How does a small helical protein hold on to a surface that is partly oily and partly charged? At this site, leucines, valines and a tryptophan lie alongside an arginine, a glutamate and a histidine, and covering nonpolar surface risks taking water away from polar groups. The target is ADP-ribose pyrophosphatase from Mesorhizobium.

Target sequence: MTQPESLASECQARLWCVALITDNQNRILLTRRGKGADAARWGLPSGSVGRMEPAVLAIVRVLHQTLGLLIWPHRIVAVSDEIDQVTDVSRFSVIYSATIVSGEPKIFDTMAMCEFGWFKRSALPTLLTAATIDAIESRNCILADAQSRTENGGQ

We begin with this 63-residue minibinder: SFDIQKVKEFKTDEEVDAAIEEFEAQVDKEEAEKLVSEAIDLVGKGEKNASKFLIAIMKILAQ

The predicted pose of the binder on its target:
């Protein structure tokens, strides 16, 4: 059954899901953006949550569709509330810790994502997406996080 | 083999739970791997019962 999307579409929540995937060497999986507002930045794999889709399963779908991985999400480790008027970004992200159940990373859409890599936390790329920074710093959208983001230019 | 489209036919939670038990008893890793894409698609389309089956698939593959 098709769900109504009239006025709700204009007011639709901007919910995103993000995966902090670690391997057995405690490296994290990052992808490098190809085009768009975050071009050339490295970031955690992410995507939008569908209507009527549980967010914890949306990230399973996203990782399978974009990287060919089946992941197991474990817990929410951070949230990120991204508002940037310069890039016209406005989205709320839930960030899950996760491990790989099966598969190896493969890029299917090189225009959206030009490469991936496994990085130790001590040797991360310098250009990171805001949600990735929030995940690494374990932010929970408290008032101090909002003040910090506004003072630093709102990534 | 298991036809995951059958999730659309279940009318009660008891039917779903019974089907999950049967699925977990019959389906091995090789068969579960073949069902991943279809289960993900059903969850993304909002099929009510598909979430339990995707989770069951994930459990089998995580063994």
């Amino acid at each position: 059954m098709t769900q109504p999307e009239s006025l709700a579409s204009e007011c639709q929540a901007r919910l995103w899901c993000v995966a902090l995937i670690t391997d057995n060497q405690n490296r994290i999986l990052l992808t490098r953006r190809g085009k768009g507002a975050d071009a050339a930045r490295w970031g955690l794999p992410s995507g939008s949550v569908g209507r009527m889709e549980p967010a914890v399963l949306a990230i399973v779908r996203v990782l399978h569709q974009t990287l060919g991985l089946l992941i197991w999400p474990h817990r929410i480790v951070a949230v990120s509330d991204e508002i940037d008027q310069v890039t016209d970004v406005s989205r709320f992200s839930v960030i899950y810790s996760a491990t790989i159940v099966s598969g190896e990373p493969k890029i299917f859409d090189t225009m959206a994502m030009c490469e991936f890599g496994w990085f130790k936390r001590s040797a991360l790329p310098t250009l990171l997406t805001a949600a990735t920074i929030d995940a690494i710093e374990s932010r929970n959208c408290i008032l101090a996080d909002a003040q910090s983001r506004t003072e630093n230019g709102g990534q | 083999s298991f036809d995951i489209q059958k999730v659309k036919e279940f009318k009660t939670d008891e039917e779903v739970d019974a089907a999950i038990e049967e699925f977990e008893a019959q389906v091995d890793k090789e068969e579960a791997e073949k069902l991943v894409s279809e289960a993900i698609d059903l969850v993304g389309k909002g099929e009510k019962n598909a979430s339990k089956f995707l989770i069951a698939i994930m459990k089998i593959l995580a063994q």

All structures and effects on binding here come from prediction, and none from laboratory measurement. Each mutant is built on the best design so far, which we call the template. Edits are always in the binder, which meets the target through its helices 3 and 4.

## L54K and M58F

We start on helix 4, where L54 grazes the target's L57 and V60, and M58 rests against its V60, L70 and W72. With L54K and M58F, the mutant underperforms badly in silico. No reliable binding arrangement emerges. A charge beside nonpolar surface or a rigid ring replacing a flexible chain could be responsible.

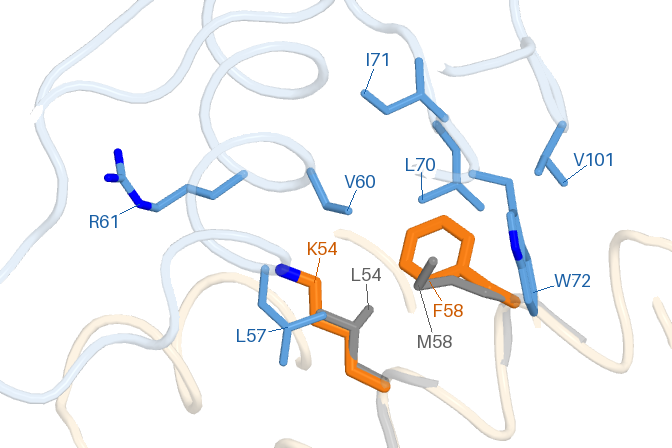
M58F and L54K laid onto the template's pose, with old side chains gray, new ones orange, and target residues, including L57, V60 and W72, blue. Dashes in these pictures mark polar contacts in a single prediction; only those that persist from model to model count as bonds in the text.

## S37D and A62F

S37D changes a serine that brushes the target's H64, while A62F enlarges an alanine seated on the target's V101. The calculation strongly disfavors the pair. It cannot place the binder with confidence, and this mutant alone cannot separate added charge from added bulk.

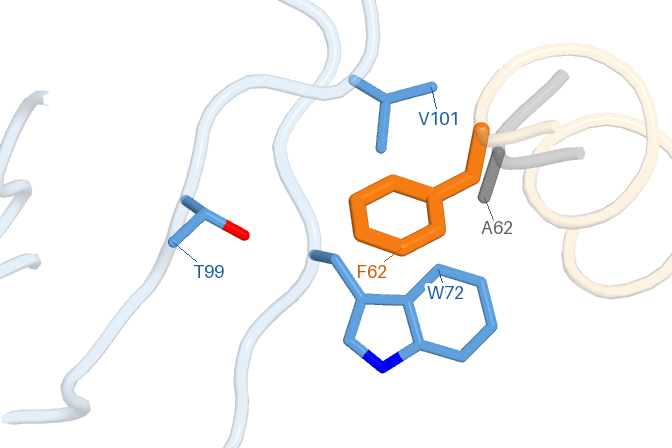
A62F with target residues W72, T99 and V101.

## E33Y and I40Y

On helix 3, E33 hydrogen-bonds to the target's S102, and I40 lies against its R61 and H64. Turning both into tyrosine is expected to give a much weaker binder. The complex becomes uncertain, perhaps because the large rings do not fit.

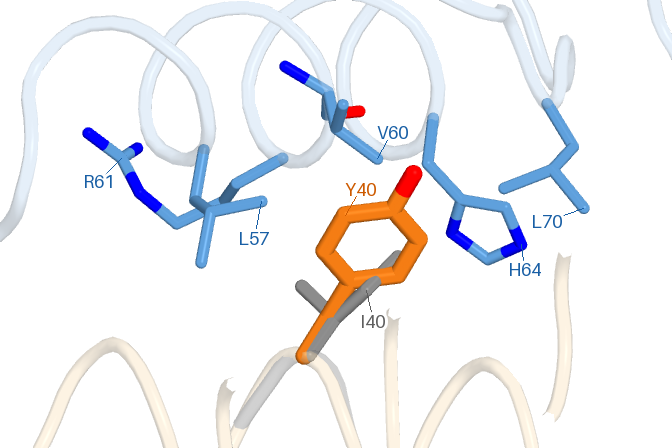
I40Y overlaid on the template's pose, near target R61 and H64.

## I40T and L54R

I40T puts a smaller, polar residue where isoleucine meets the target's R61 and H64, and L54R replaces the leucine skimming its L57 and V60. This mutant is heavily disfavored by the calculation. It has no dependable placement, plausibly because both edits make the binding face less hydrophobic.

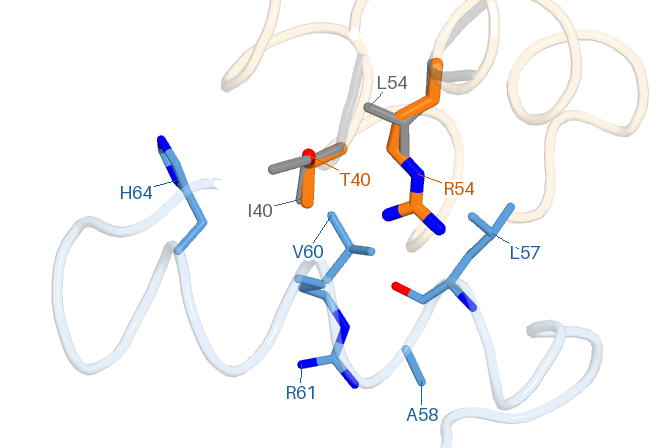
I40T and L54R on the template's pose, with target L57, V60, R61 and H64.

## S37N and G44T

Next come S37N and G44T, at positions only lightly touching the target's H64 and E53, respectively. The mutant underperforms in silico. Yet N37 hydrogen-bonds to target H64, T44 meets target R61, and the binder's S51 settles on target L57. Meanwhile, binder V36 loses target H64, binder M58 loses target V60, and binder L61 trades target L70 for V101. The new contacts may come at the expense of better packing.

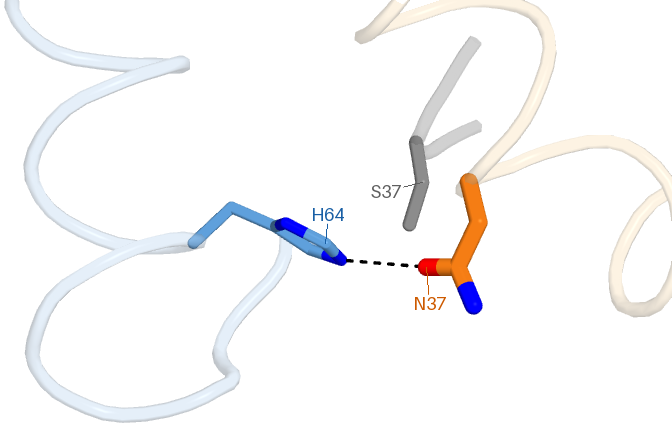
S37N beside the target's H64.

## L61P

The binder's L61, near the end of helix 4, leans on the target's L70. L61P is expected to be a far weaker binder. No convincing complex appears. Proline lacks the backbone hydrogen that helices use for bonding, so it may distort this turn as well as remove the leucine's contact.

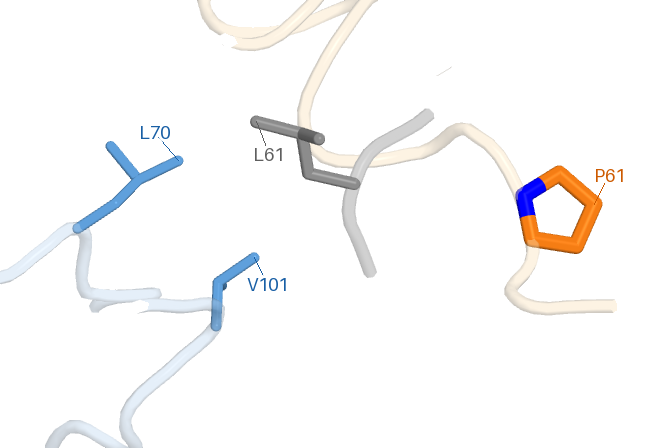
L61P superimposed on the template's pose, with target L70 and V101.

## A62F

Now A62F comes alone, replacing the methyl group against the target's V101. In silico, it underperforms by a wide margin. The binder cannot be reliably placed, suggesting too little room for a ring. This edit would suffice to explain the earlier result with S37D, whose own effect remains unknown.

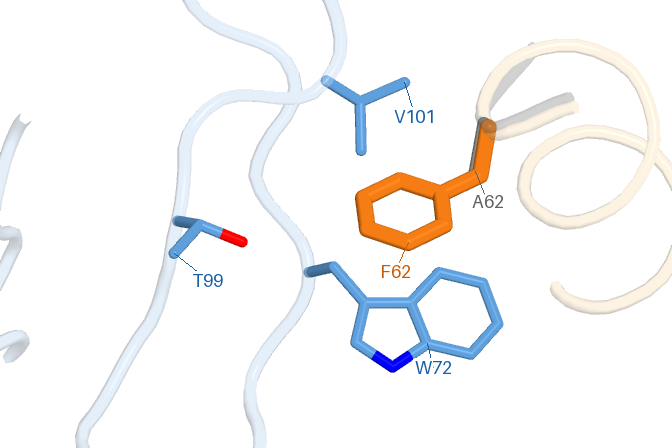
A62F among the target's W72, T99 and V101.

## V36A

V36A trims a helix 3 valine that contacts the target's H64 and L70. The calculation disfavors it. Alanine only just reaches target L70, and although binder L61 picks up target V101, that apparently does not repay the lost packing.

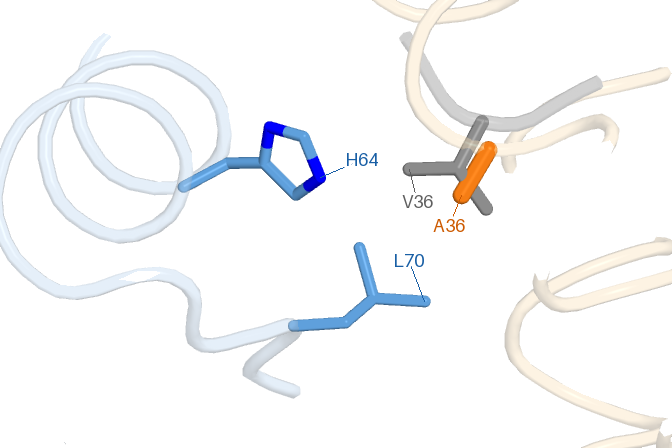
V36A facing target H64 and L70.

## G44R

G44, on helix 3, has only a glancing contact with the target's E53. G44R outperforms the template in silico and takes its place. Arginine lies against the target's E53 and R61, and binder L54 now packs against target L57. These gains may outweigh the nearby positive charge of target R61 and two losses: binder E33's hydrogen bond to target S102, and binder V36's packing with target L70.

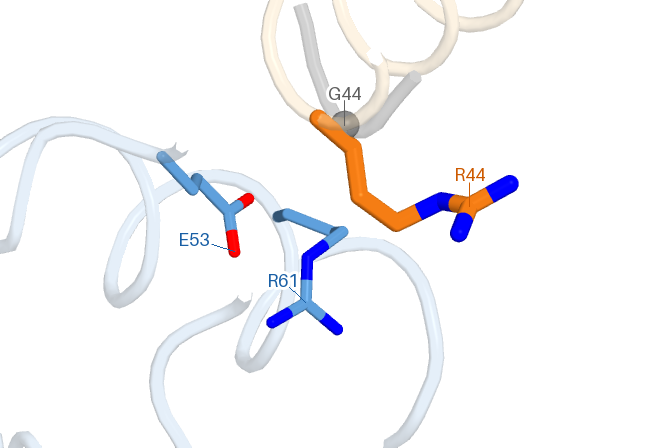
G44R with the target's E53 and R61.

## V36L and R44G

V36L lengthens the valine resting on the target's H64, while R44G removes the arginine from the target's E53 and R61. This mutant is expected to be a stronger binder, and it becomes the template. L36 reaches both target H64 and L70, while G44 keeps only faint contacts. Binder A62 gains target W72, and binder M58 gives up target L70.

Notice that only V36L now separates us from the start. Leucine therefore earns the gain over that design, probably by filling space that valine leaves open.

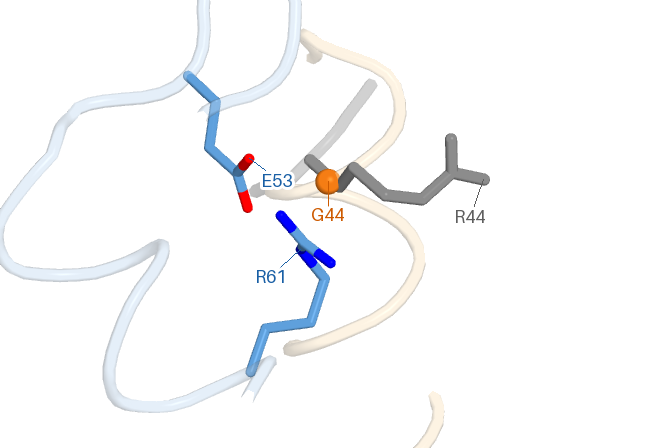
R44G near target E53 and R61.

## L36F and G44D

L36F puts a ring where leucine spans the target's H64 and L70, and G44D adds an acid where glycine brushes its E53 and R61. Together they are strongly disfavored by the calculation. The binding geometry is unresolved. The ring may be too bulky, or aspartate may repel target E53.

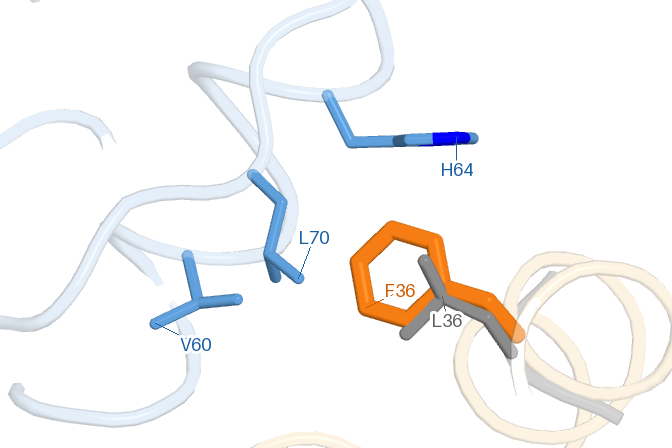
L36F with target V60, H64 and L70.

## I40L and V43I

I40L rearranges the side chain against the target's R61 and H64, and V43I adds a carbon against its L57. The mutant underperforms severely in silico. No trustworthy complex is found. Both residues remain hydrophobic, so shape probably matters at one or both positions.

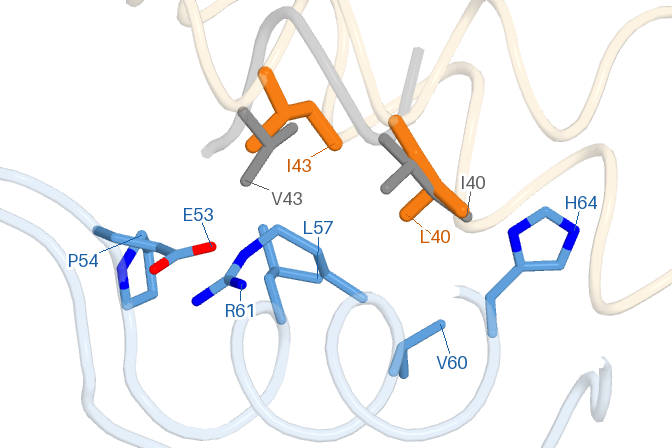
I40L and V43I opposite target L57, V60, R61 and H64.

## S37W

S37W puts the largest side chain where serine hardly reaches the target's H64. We get what is expected to be a much weaker binder. Tryptophan does pack against that histidine, and the contacts do not explain the decline.

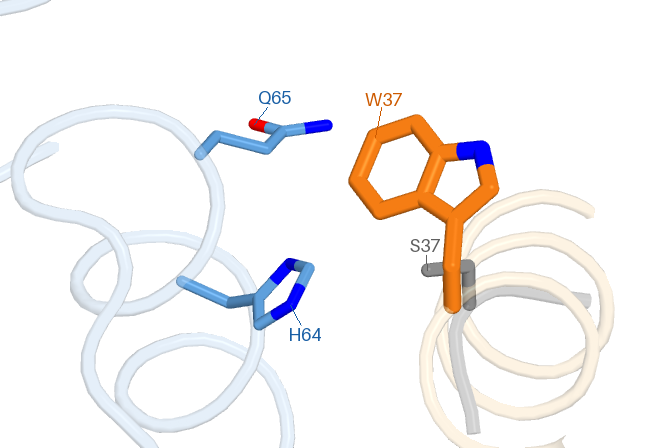
S37W beside the target's H64 and Q65.

## V43K and K59P

V43 sits on the target's L57, and K59 lies along its W72. The calculation heavily disfavors V43K with K59P. The binder's position becomes uncertain, which could reflect a charge against leucine, a proline disrupting helix 4, or both.

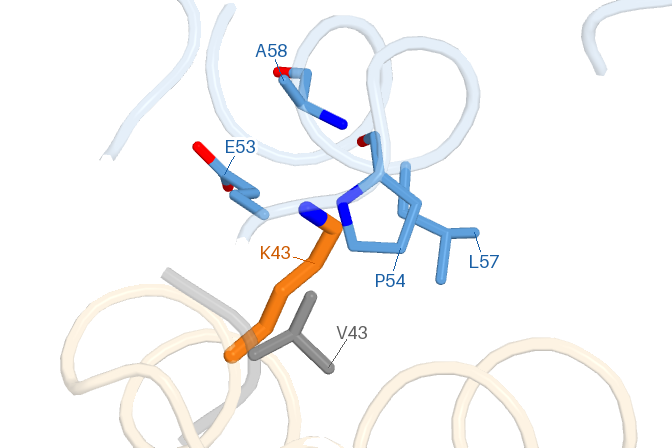
V43K laid onto the template's pose, near target E53, P54 and L57.

## M58V

M58V shortens and branches the side chain touching the target's V60 and W72. In silico, this mutant greatly underperforms. It yields no credible docking. Valine probably lacks methionine's reach, and it is also less comfortable in a helix.

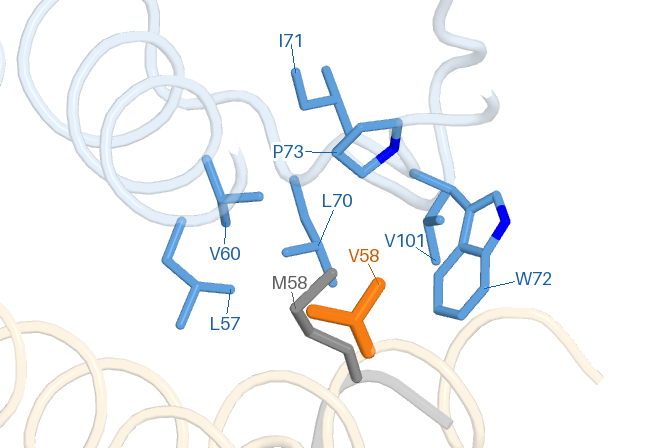
M58V with target residues including V60, L70 and W72.

## L36Q

L36Q offers an amide in place of the leucine against the target's H64 and L70. It is expected to be a far weaker binder. Glutamine hydrogen-bonds to the target's H64 and S102 and still contacts its L70, but the binder shifts. Although binder E33, I40 and M58 gain contacts, binder V43 and L54 lose target L57, and binder L61 loses target L70. The hydrogen bonds seem a poor exchange for that packing.

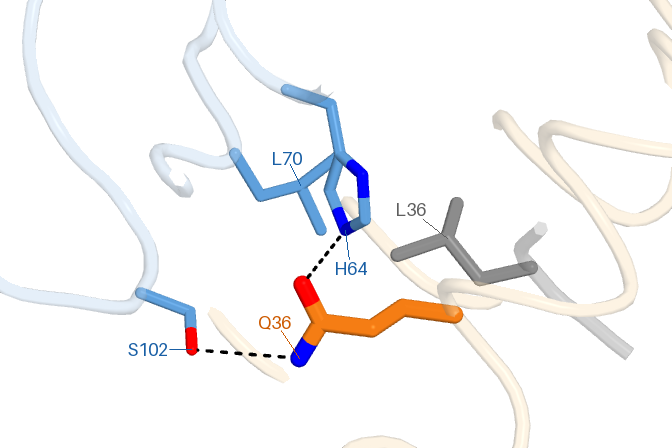
L36Q with target H64, L70 and S102.

## L54V

In this template, L54 rests on the target's L57. L54V is sharply disfavored by the calculation. No bound arrangement is predicted with confidence, suggesting that hydrophobicity is not enough without leucine's length or helical preference.

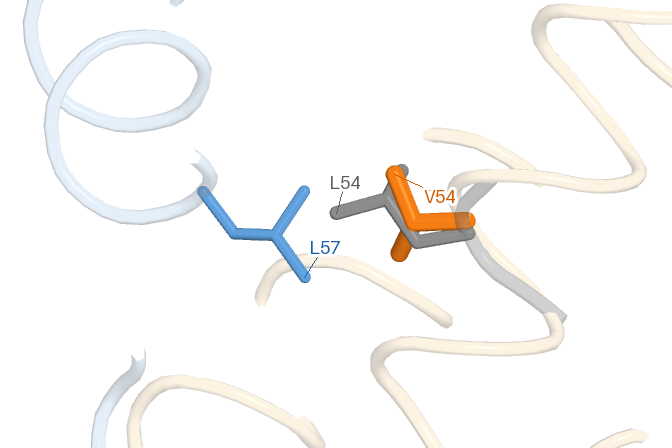
L54V overlaid on the template's pose, beside target L57.

## G44A and S51D

G44A adds a methyl group where glycine skims the target's E53 and R61. S51D, on helix 4, replaces a serine grazing the target's P54 and L57. The calculation favors this mutant, and both edits enter the template. A44 keeps the same light contacts, and D51 just brushes target L57, so the contacts offer little explanation. Alanine may steady helix 3, but neither edit is tested alone.

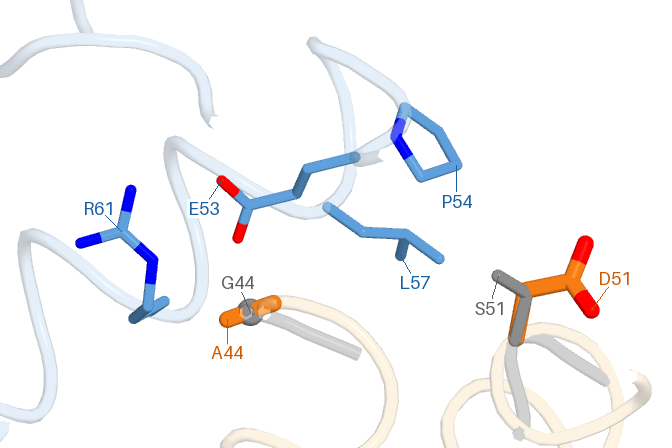
G44A and S51D with target E53, P54, L57 and R61.

## M58A

M58A leaves a methyl group where methionine meets the target's V60 and W72. The mutant underperforms drastically in silico. It has no reliable placement. Since alanine suits helices well, lost packing is the likelier cause, consistent with M58V.

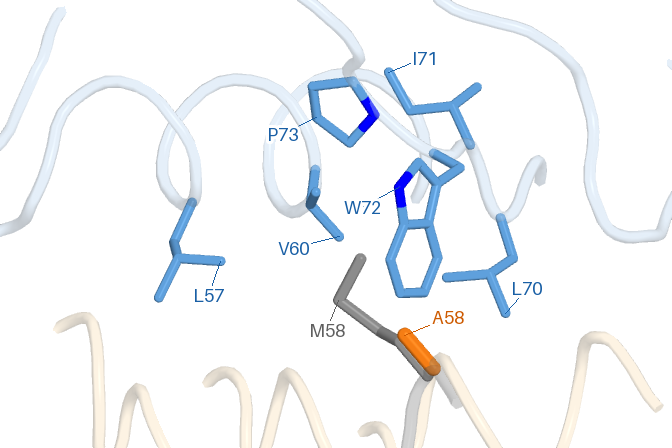
M58A facing target V60, L70 and W72.

## What the target asks of a binder

The best design carries V36L, G44A and S51D, and is expected to be a much stronger binder than the start, with a confidently predicted interface.

Final sequence: SFDIQKVKEFKTDEEVDAAIEEFEAQVDKEEAEKLLSEAIDLVAKGEKNADKFLIAIMKILAQ

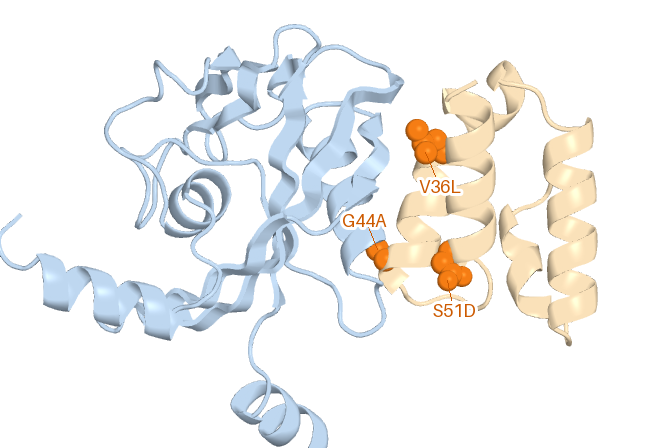
The final complex, with the target pale blue, the binder pale orange, and side chains that differ from the start as orange spheres.

The predictions favor a closely fitted, largely hydrophobic face. On helix 3, binder L36 covers target H64 and L70, where leucine does better than smaller valine and alanine or polar glutamine. Binder I40 meets target R61 and H64, and binder V43 meets target L57. Both are best left as branched nonpolar residues, though they are changed only in paired edits.

On helix 4, the predictions favor leucine at 54, joining binder I55 on target L57, and a long, flexible methionine at 58 against target V60 and W72. They also favor keeping leucine at 61 on target L70 and a small alanine at 62 on target V101. Binder K59 completes the face along target W72.

Toward the edge, the calculation accepts some charge, with arginine at 44, or aspartate at 51 alongside alanine at 44. It disfavors proline in helix 4, large rings at 37 and 62, shorter side chains at 54 and 58, and hydrogen bonds gained at the cost of nonpolar packing.